# Minibinder interface with a Lokiarchaeota AsnC/Lrp ligand-binding domain

## Starting design

The starting design was a 90-residue helical minibinder, set against an AsnC/Lrp ligand-binding domain-containing transcription regulator from Candidatus Lokiarchaeota. Every structure and binding outcome here was computed, with nothing measured in an assay.

Target sequence: MEKIKMSTQDKVVAFILLVTDSVATQQIFHDVKKMDKVKEAHMIYGDYDLIIKVELNNLQEMTAFMMQLRKDFAVKKSSTLITLSEGNSS

Starting binder: SLLERIKRDQEEVDFLVEFFDALKRFFKRVVNDKSLSKEERRAYLIQIASALESVISVVKGLLKKNPGNKEFEKDIKEMEEALEKTKKAQ

Co-folded model of the target and the binder:
Amino acid sequence: MEKIKMSTQDKVVAFILLVTDSVATQQIFHDVKKMDKVKEAHMIYGDYDLIIKVELNNLQEMTAFMMQLRKDFAVKKSSTLITLSEGNSS
Amino acid sequence: SLLERIKRDQEEVDFLVEFFDALKRFFKRVVNDKSLSKEERRAYLIQIASALESVISVVKGLLKKNPGNKEFEKDIKEMEEALEKTKKAQ
């Protein structure tokens, strides 16, 4: 019981880079900030248009979250960076 | 139209393959990170396996809507191989 409490109780934190339609980027930015699981969102320059920080109960929930992003916002591409440690500063 | 639906399903699978690629990178990091305890590593591997099962389930559903799609079949086989590898590493 005690041996695995640390990993089974921790939330999963990830950063997701998104490519959006250029005409929709600002609207998508404002809308994703309202999602409960999205803790940060930023419009960015480069190969991606947005970066979001998400916090989920477990990694399994990420699949449904990715599908929700695709369905609700028609995002074109993503790159997901899953954090390994506590998901905060070192 | 039918062509639009087929294209949309292909794009959804491609989007999920991007997340699958992120899961593979995370797996490599988890198995190679010497700073993780055995219990921490096992917990991450369990979460990766659960996420893979979710992705596989979704892509299998899309294959059912697009029977005979060889690219989806190949993607599913790769995902199932990664799932078995992740379970064995636990």

Two binder helices formed the interface. Helix 1 laid Phe15, Phe19 and Phe26 across a target helix and the neighboring strand, while its Glu11 paired with target Arg70. Helix 2 ran from target Met6 past Leu59 to Thr63 and Met67. All mutations were in the binder, and each mutant was compared with the working design, the best one up to that point.

## The Phe15 patch and the Leu59 contacts

F15Y+V55T altered Phe15, which lay against target Met66, Arg70 and Val75 through Ser78, and Val55, which rested on target Thr63. Predicted affinity was about level, and the starting design stayed. Tyr15 hydrogen-bonded to the target's Met66 backbone but left Lys76 through Ser78, while Thr55 hydrogen-bonded to Thr63. New polar bonds may have offset lost packing.

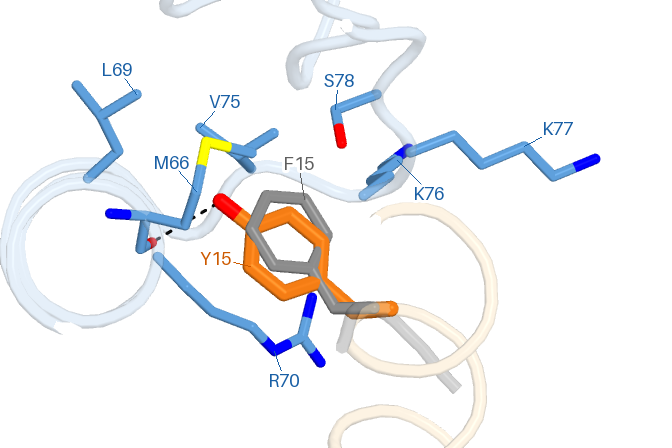
F15Y near target Met66, Arg70 and Val75, with the old side chain gray, the new one orange and target residues blue. Only one of the repeated predictions is pictured each time, with dashes for its possible hydrogen bonds; the text counts only contacts that most of the models share.

In E18A+A51V, Glu18 had touched target Lys77 and hydrogen-bonded to the Ser78 backbone, and Ala51 had sat on target Leu59. The modelled interface deteriorated sharply. Ala18 only grazed Ser78, Val51 remained on Leu59, and binder Gln47 lost target Asn58. The missing hydrogen bond, crowding by valine, or both could have been responsible.

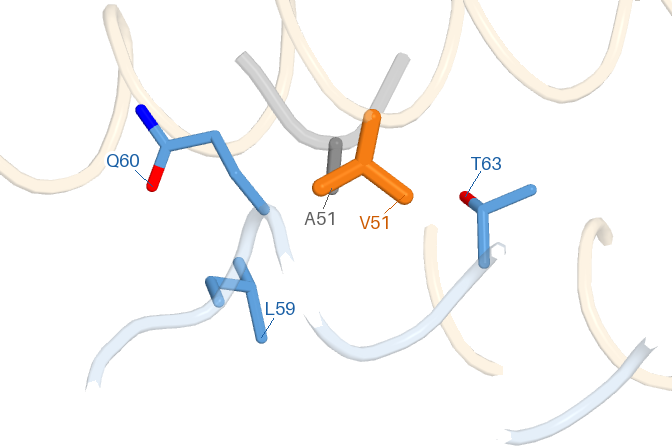
A51V beside target Leu59, Gln60 and Thr63.

F15S+Q47E replaced the Phe15 ring over target Met66 and Arg70, along with Gln47, which packed on target Asn58 and Leu59 and hydrogen-bonded to the Leu59 backbone. The predicted effect was negative. Ser15 reached only Arg70, and Glu47 kept the hydrogen bond but no longer packed on Leu59. Serine was probably too small to cover the ring's patch.

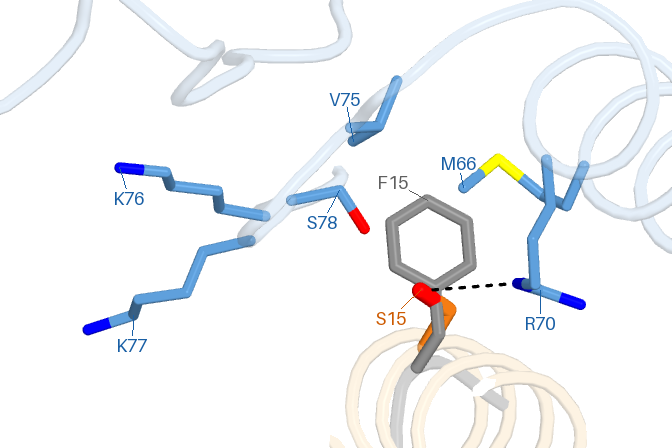
F15S with target Met66, Arg70 and Val75 through Ser78.

L36A+Y44F involved Leu36, a loop residue without steady target contact, and Tyr44, which lay on target Leu84. The pair was expected to reduce affinity. Phe44 still lay on Leu84 and Ala36 made no lasting contact, so the contacts left the decline unexplained.

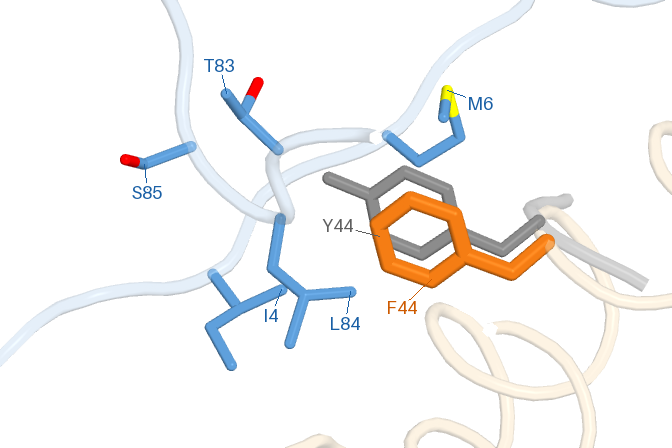
Y44F among target Ile4, Met6 and Leu84.

L36Y+Q47L changed the same loop leucine and the glutamine bonded to the target's Leu59 backbone. Predicted affinity fell steeply. The mutant could not be placed reliably on the target, so its contacts were unknown. A leucine side chain cannot hydrogen-bond, which offered one possible explanation.

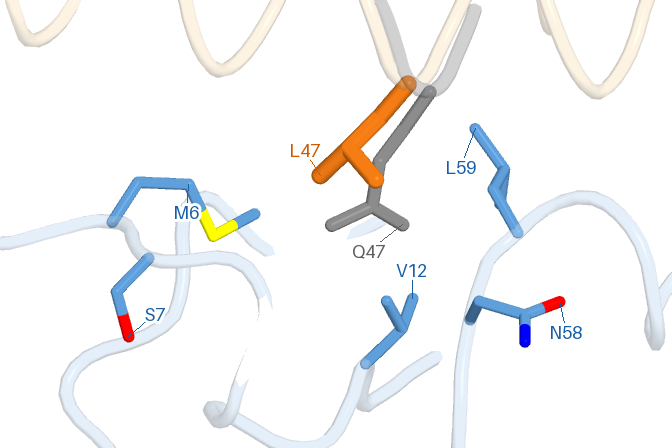
Q47L near target Asn58 and Leu59.

F15H+F26R exchanged rings at both ends of helix 1: Phe15 by target Met66, and Phe26 on target Leu59, Ile82 and Leu84. This was predicted to impair binding severely, and no dependable binding arrangement emerged. Both replacements were more polar, and charged arginine seemed especially ill-suited to a patch of aliphatic side chains.

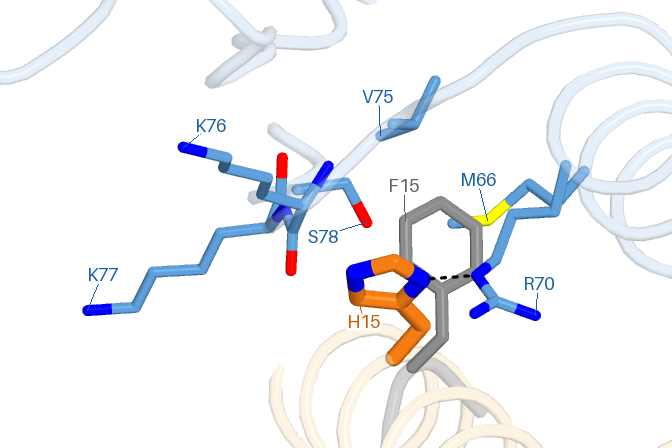
F15H with target Met66, Arg70 and Lys77.

F15Y+Q47L revisited the ring over target Met66 and Arg70 and the glutamine at target Asn58 and Leu59. The predicted effect was strongly negative, again with no trustworthy placement. Tyr15 had been tolerated alongside Thr55, whereas both Leu47 mutants lost a defined position, suggesting that the polar group at 47 helped locate helix 2.

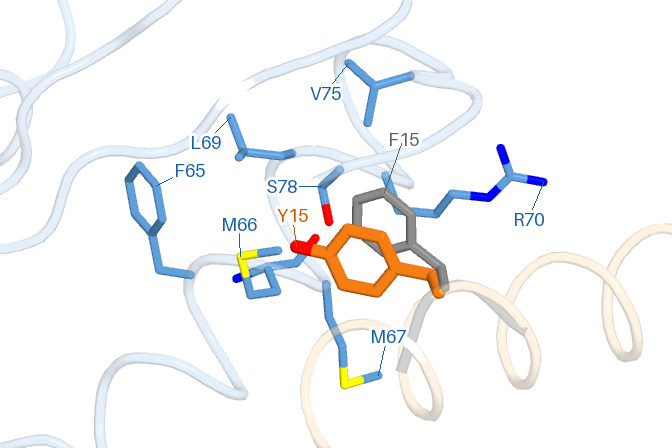
F15Y near target Met66, Arg70 and Val75, with the mutant overlaid on the earlier design's pose.

## The Leu84 edge and the central helix faces

R29L+S50G changed Arg29, which lay on target Leu84, and Ser50, which touched target Gln60. Predicted affinity rose, and this mutant became the working design. Leu29 stayed on Leu84, while Gly50 scarcely reached Gln60. Leucine plausibly made a better nonpolar partner and glycine may have freed space, though their contributions were not separated.

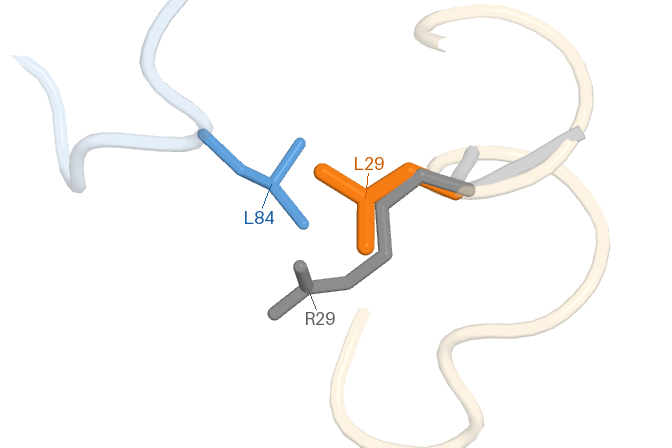
R29L next to target Leu84.

F15L+A43Y replaced Phe15, spread over target Met66, Arg70 and the adjacent strand, and Ala43, which brushed target Met6. The predicted effect was neutral, and neither mutation was kept. Leu15 touched just Arg70 and Lys77, and Tyr43 grazed target Gln9 and Val12. Small rearrangements, including a hydrogen bond from binder Ser54 to target Thr63, may have compensated.

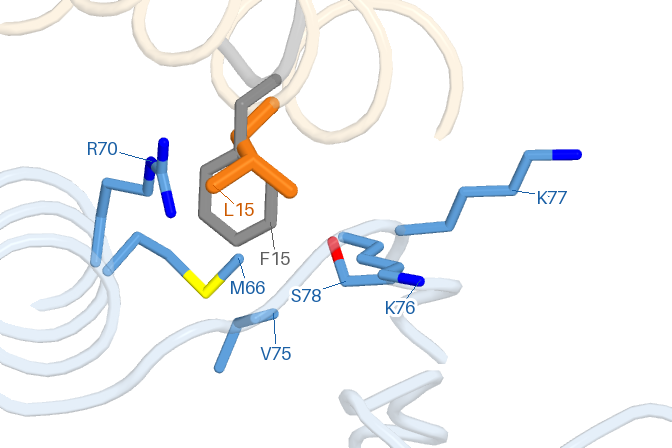
F15L with target Met66, Arg70 and Lys77.

With A43S+A51V, the alanines near target Met6 and on target Leu59 both grew. The modelled interface deteriorated. Ser43 hydrogen-bonded to target Gln9 and Val51 remained on Leu59, but binder Phe15 lost target Lys76 and Lys77, and binder Leu23 lost Leu59. Valine may have wedged the proteins apart.

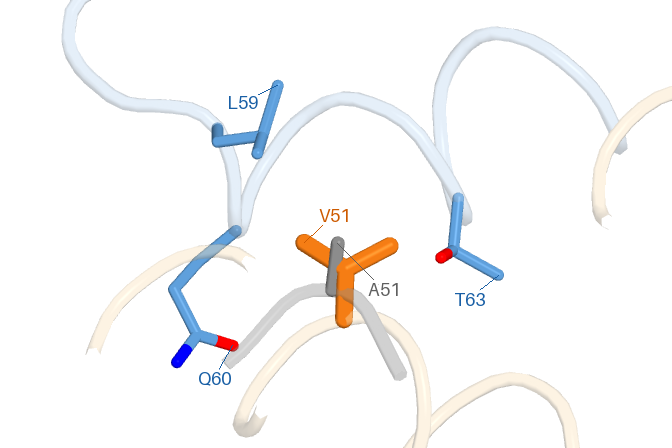
A51V against target Leu59, Gln60 and Thr63.

F19N+V55Y altered the center, where Phe19 covered target Met62, Thr63 and Met66 and Val55 met Thr63. Predicted affinity dropped a long way. Asn19 retained only Met66, Tyr55 stayed on Thr63, and binder Phe15 slipped off target Lys76 and Lys77. A small amide probably covered the methionines poorly, and tyrosine may have been too bulky.

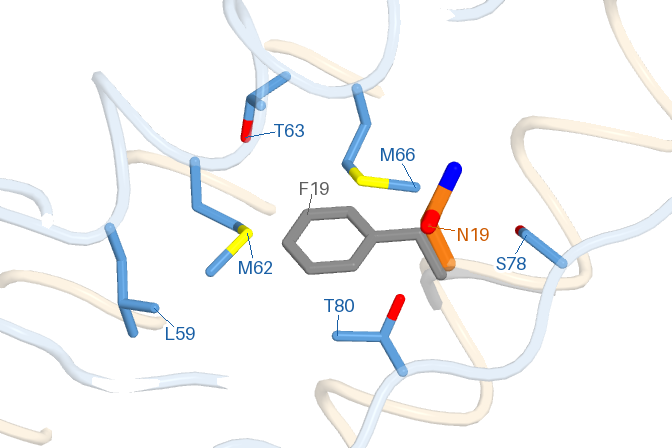
F19N facing target Met62, Thr63 and Met66.

In A22E+I48V, Ala22 had rested on target Thr80 and Ile48 had skimmed target Leu59. The change was expected to reduce affinity greatly. Glu22 stayed on Thr80 and hydrogen-bonded to target Ser79, and Val48 still skimmed Leu59, but binder Phe15, Glu18 and Phe19 each lost contact with part of the target. The long, charged side chain may have displaced helix 1.

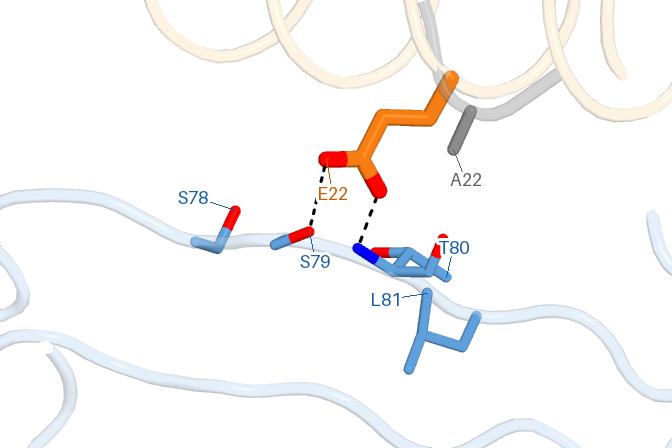
A22E beside target Ser79 and Thr80.

E18N+A51T shortened the glutamate at target Lys77 and Ser78 and enlarged the alanine on target Leu59. It was predicted to impair binding. Asn18 lost the backbone hydrogen bond, whereas Thr51 gained bonds to the target backbone at Leu59 and Gln60. These apparently did not repay the lost reach at 18 or the branching at 51.

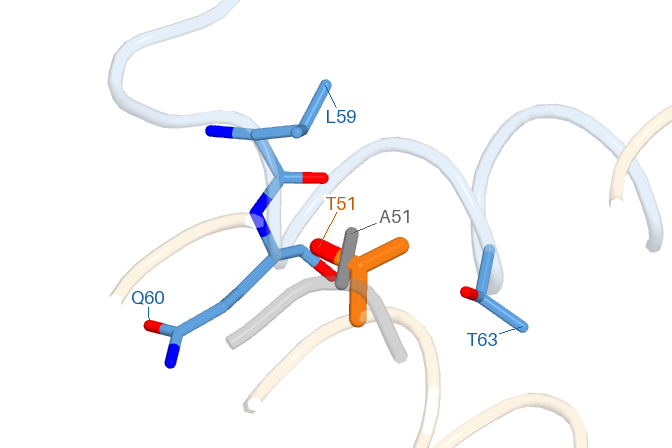
A51T with target Leu59, Gln60 and Thr63.

A22G+A51G removed the methyl groups resting on target Thr80 and Leu59. The modelled interface improved, and both glycines joined the working design. They touched the target only lightly, but binder Phe19 gained target Thr80, Phe26 gained Thr83, and Arg25 hydrogen-bonded to Ser79. Glycine usually costs helix stability, yet here it probably let the helices settle closer, consistent with the declines seen with larger residues at both positions.

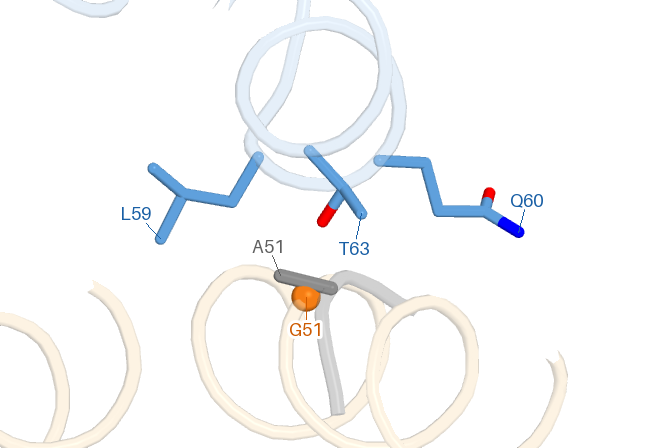
A51G over target Leu59, Gln60 and Thr63.

E18K+L23V reversed the charge of Glu18, beside target Lys77 and Ser78, and trimmed Leu23, which packed on target Leu59. Predicted affinity fell heavily. The binder shifted, leaving Lys18 faintly touching Ser78 and Val23 faintly touching target Ile82, and binder Arg25 lost its bond to target Ser79. Repulsion from Lys77 and poorer cover of Leu59 were both plausible causes.

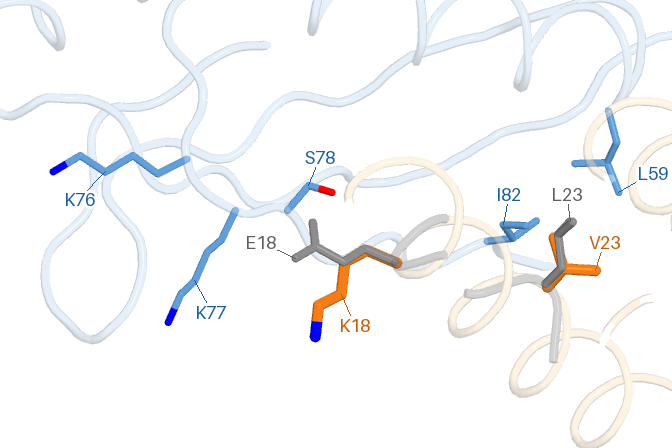
E18K+L23V with target Leu59, Lys77, Ser78 and Ile82.

## The methionine-rich helix and the interface ends

V30M+V58M lengthened Val30, at the fringe of target Leu84, and Val58, which lay on target Met67. The predicted effect was markedly negative. Met30 remained peripheral, Met58 spanned target Thr63 and Met67, and binder Glu12, Phe15 and Leu16 also met Met67. However, binder Leu23 left target Leu59 and Asp33 left Leu84, so added bulk may have tilted the binder.

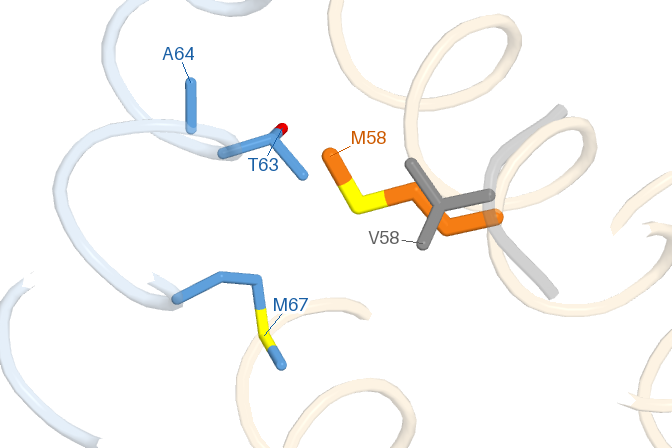
V58M near target Thr63 and Met67.

E12D+D33G changed Glu12, which just reached target Met67, and the loop residue Asp33, which lay against target Leu84. This was expected to enhance affinity, and both mutations were carried forward. Asp12 packed on Met67 and formed a salt bridge with target Arg70, while Gly33 had no stable contact. Binder Leu16 also gained Met67, and Glu40 gained target Met6. The new ion pair may have helped, as may removing a charge from beside a leucine.

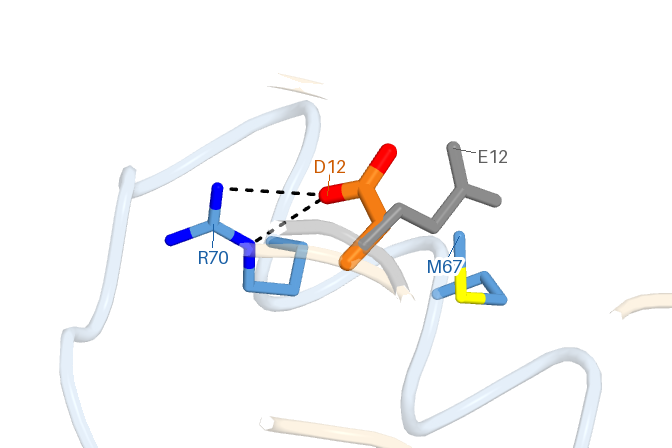
E12D with target Met67 and Arg70.

R8K+F19H replaced Arg8, in glancing contact with target Arg70, and Phe19, which now covered target Met62, Thr63, Met66 and Thr80. Predicted affinity fell, so the working design stood. Lys8 was equally marginal. His19 kept both methionines and hydrogen-bonded to Thr80 but lost Thr63, suggesting that this site preferred a larger, nonpolar ring.

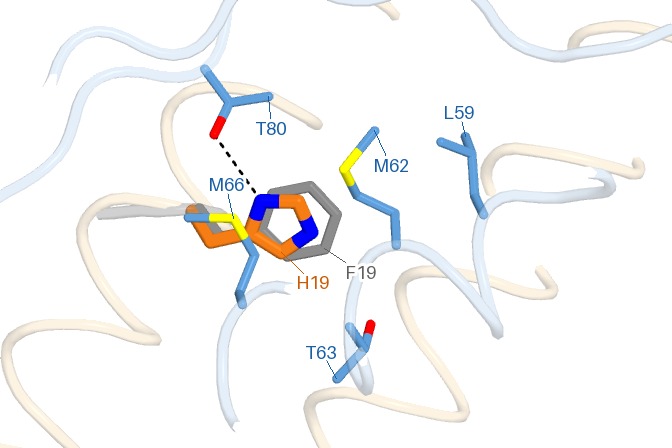
F19H among target Met62, Thr63, Met66 and Thr80.

## The whole interface and its preferences

The best design carried E12D+A22G+R29L+D33G+S50G+A51G. Its interface was modelled with confidence, and its predicted binding was far better than that of the starting design.

Final binder: SLLERIKRDQEDVDFLVEFFDGLKRFFKLVVNGKSLSKEERRAYLIQIAGGLESVISVVKGLLKKNPGNKEFEKDIKEMEEALEKTKKAQ

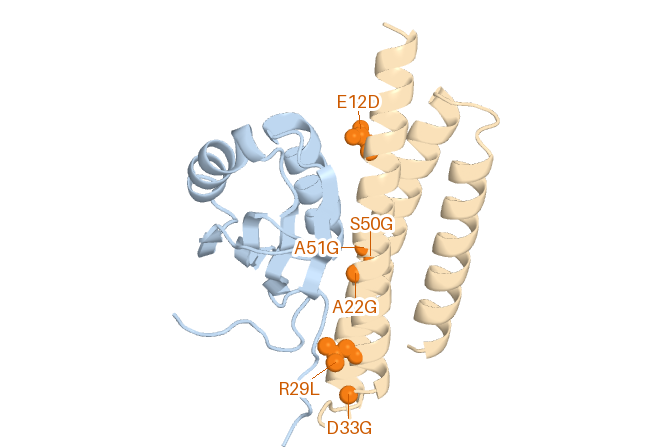
The final complex, with the target pale blue, the binder pale orange and side chains that differ from the start as orange spheres.

Because mutations came in pairs, preferences at single positions remained inferences. The predictions favored a nonpolar stripe along binder helix 1: Phe19 over target Met62 and Met66, Leu23 on Leu59, Phe26 on Leu59, Ile82 and Leu84, and Leu29 on Leu84. Binder position 15 suited phenylalanine, with tyrosine or leucine tolerated in the pairs tried.

Around this stripe, the predictions favored binder Glu11 and Asp12 facing target Arg70, Glu18 and Arg25 hydrogen-bonding to the strand at Ser78 through Thr80, and Gln47 bonding to the Leu59 backbone. Glycine was favored at binder positions 22 and 51, where the helices passed close to the target, and it also featured in improvements at 33 and 50.

The predictions argued against enlarging binder positions 22 and 51, adding bulk at 55 or 58, making 19 or 26 polar, replacing Glu18, and putting leucine at 47. Extra hydrogen bonds did not rescue mutants that gave up packing elsewhere.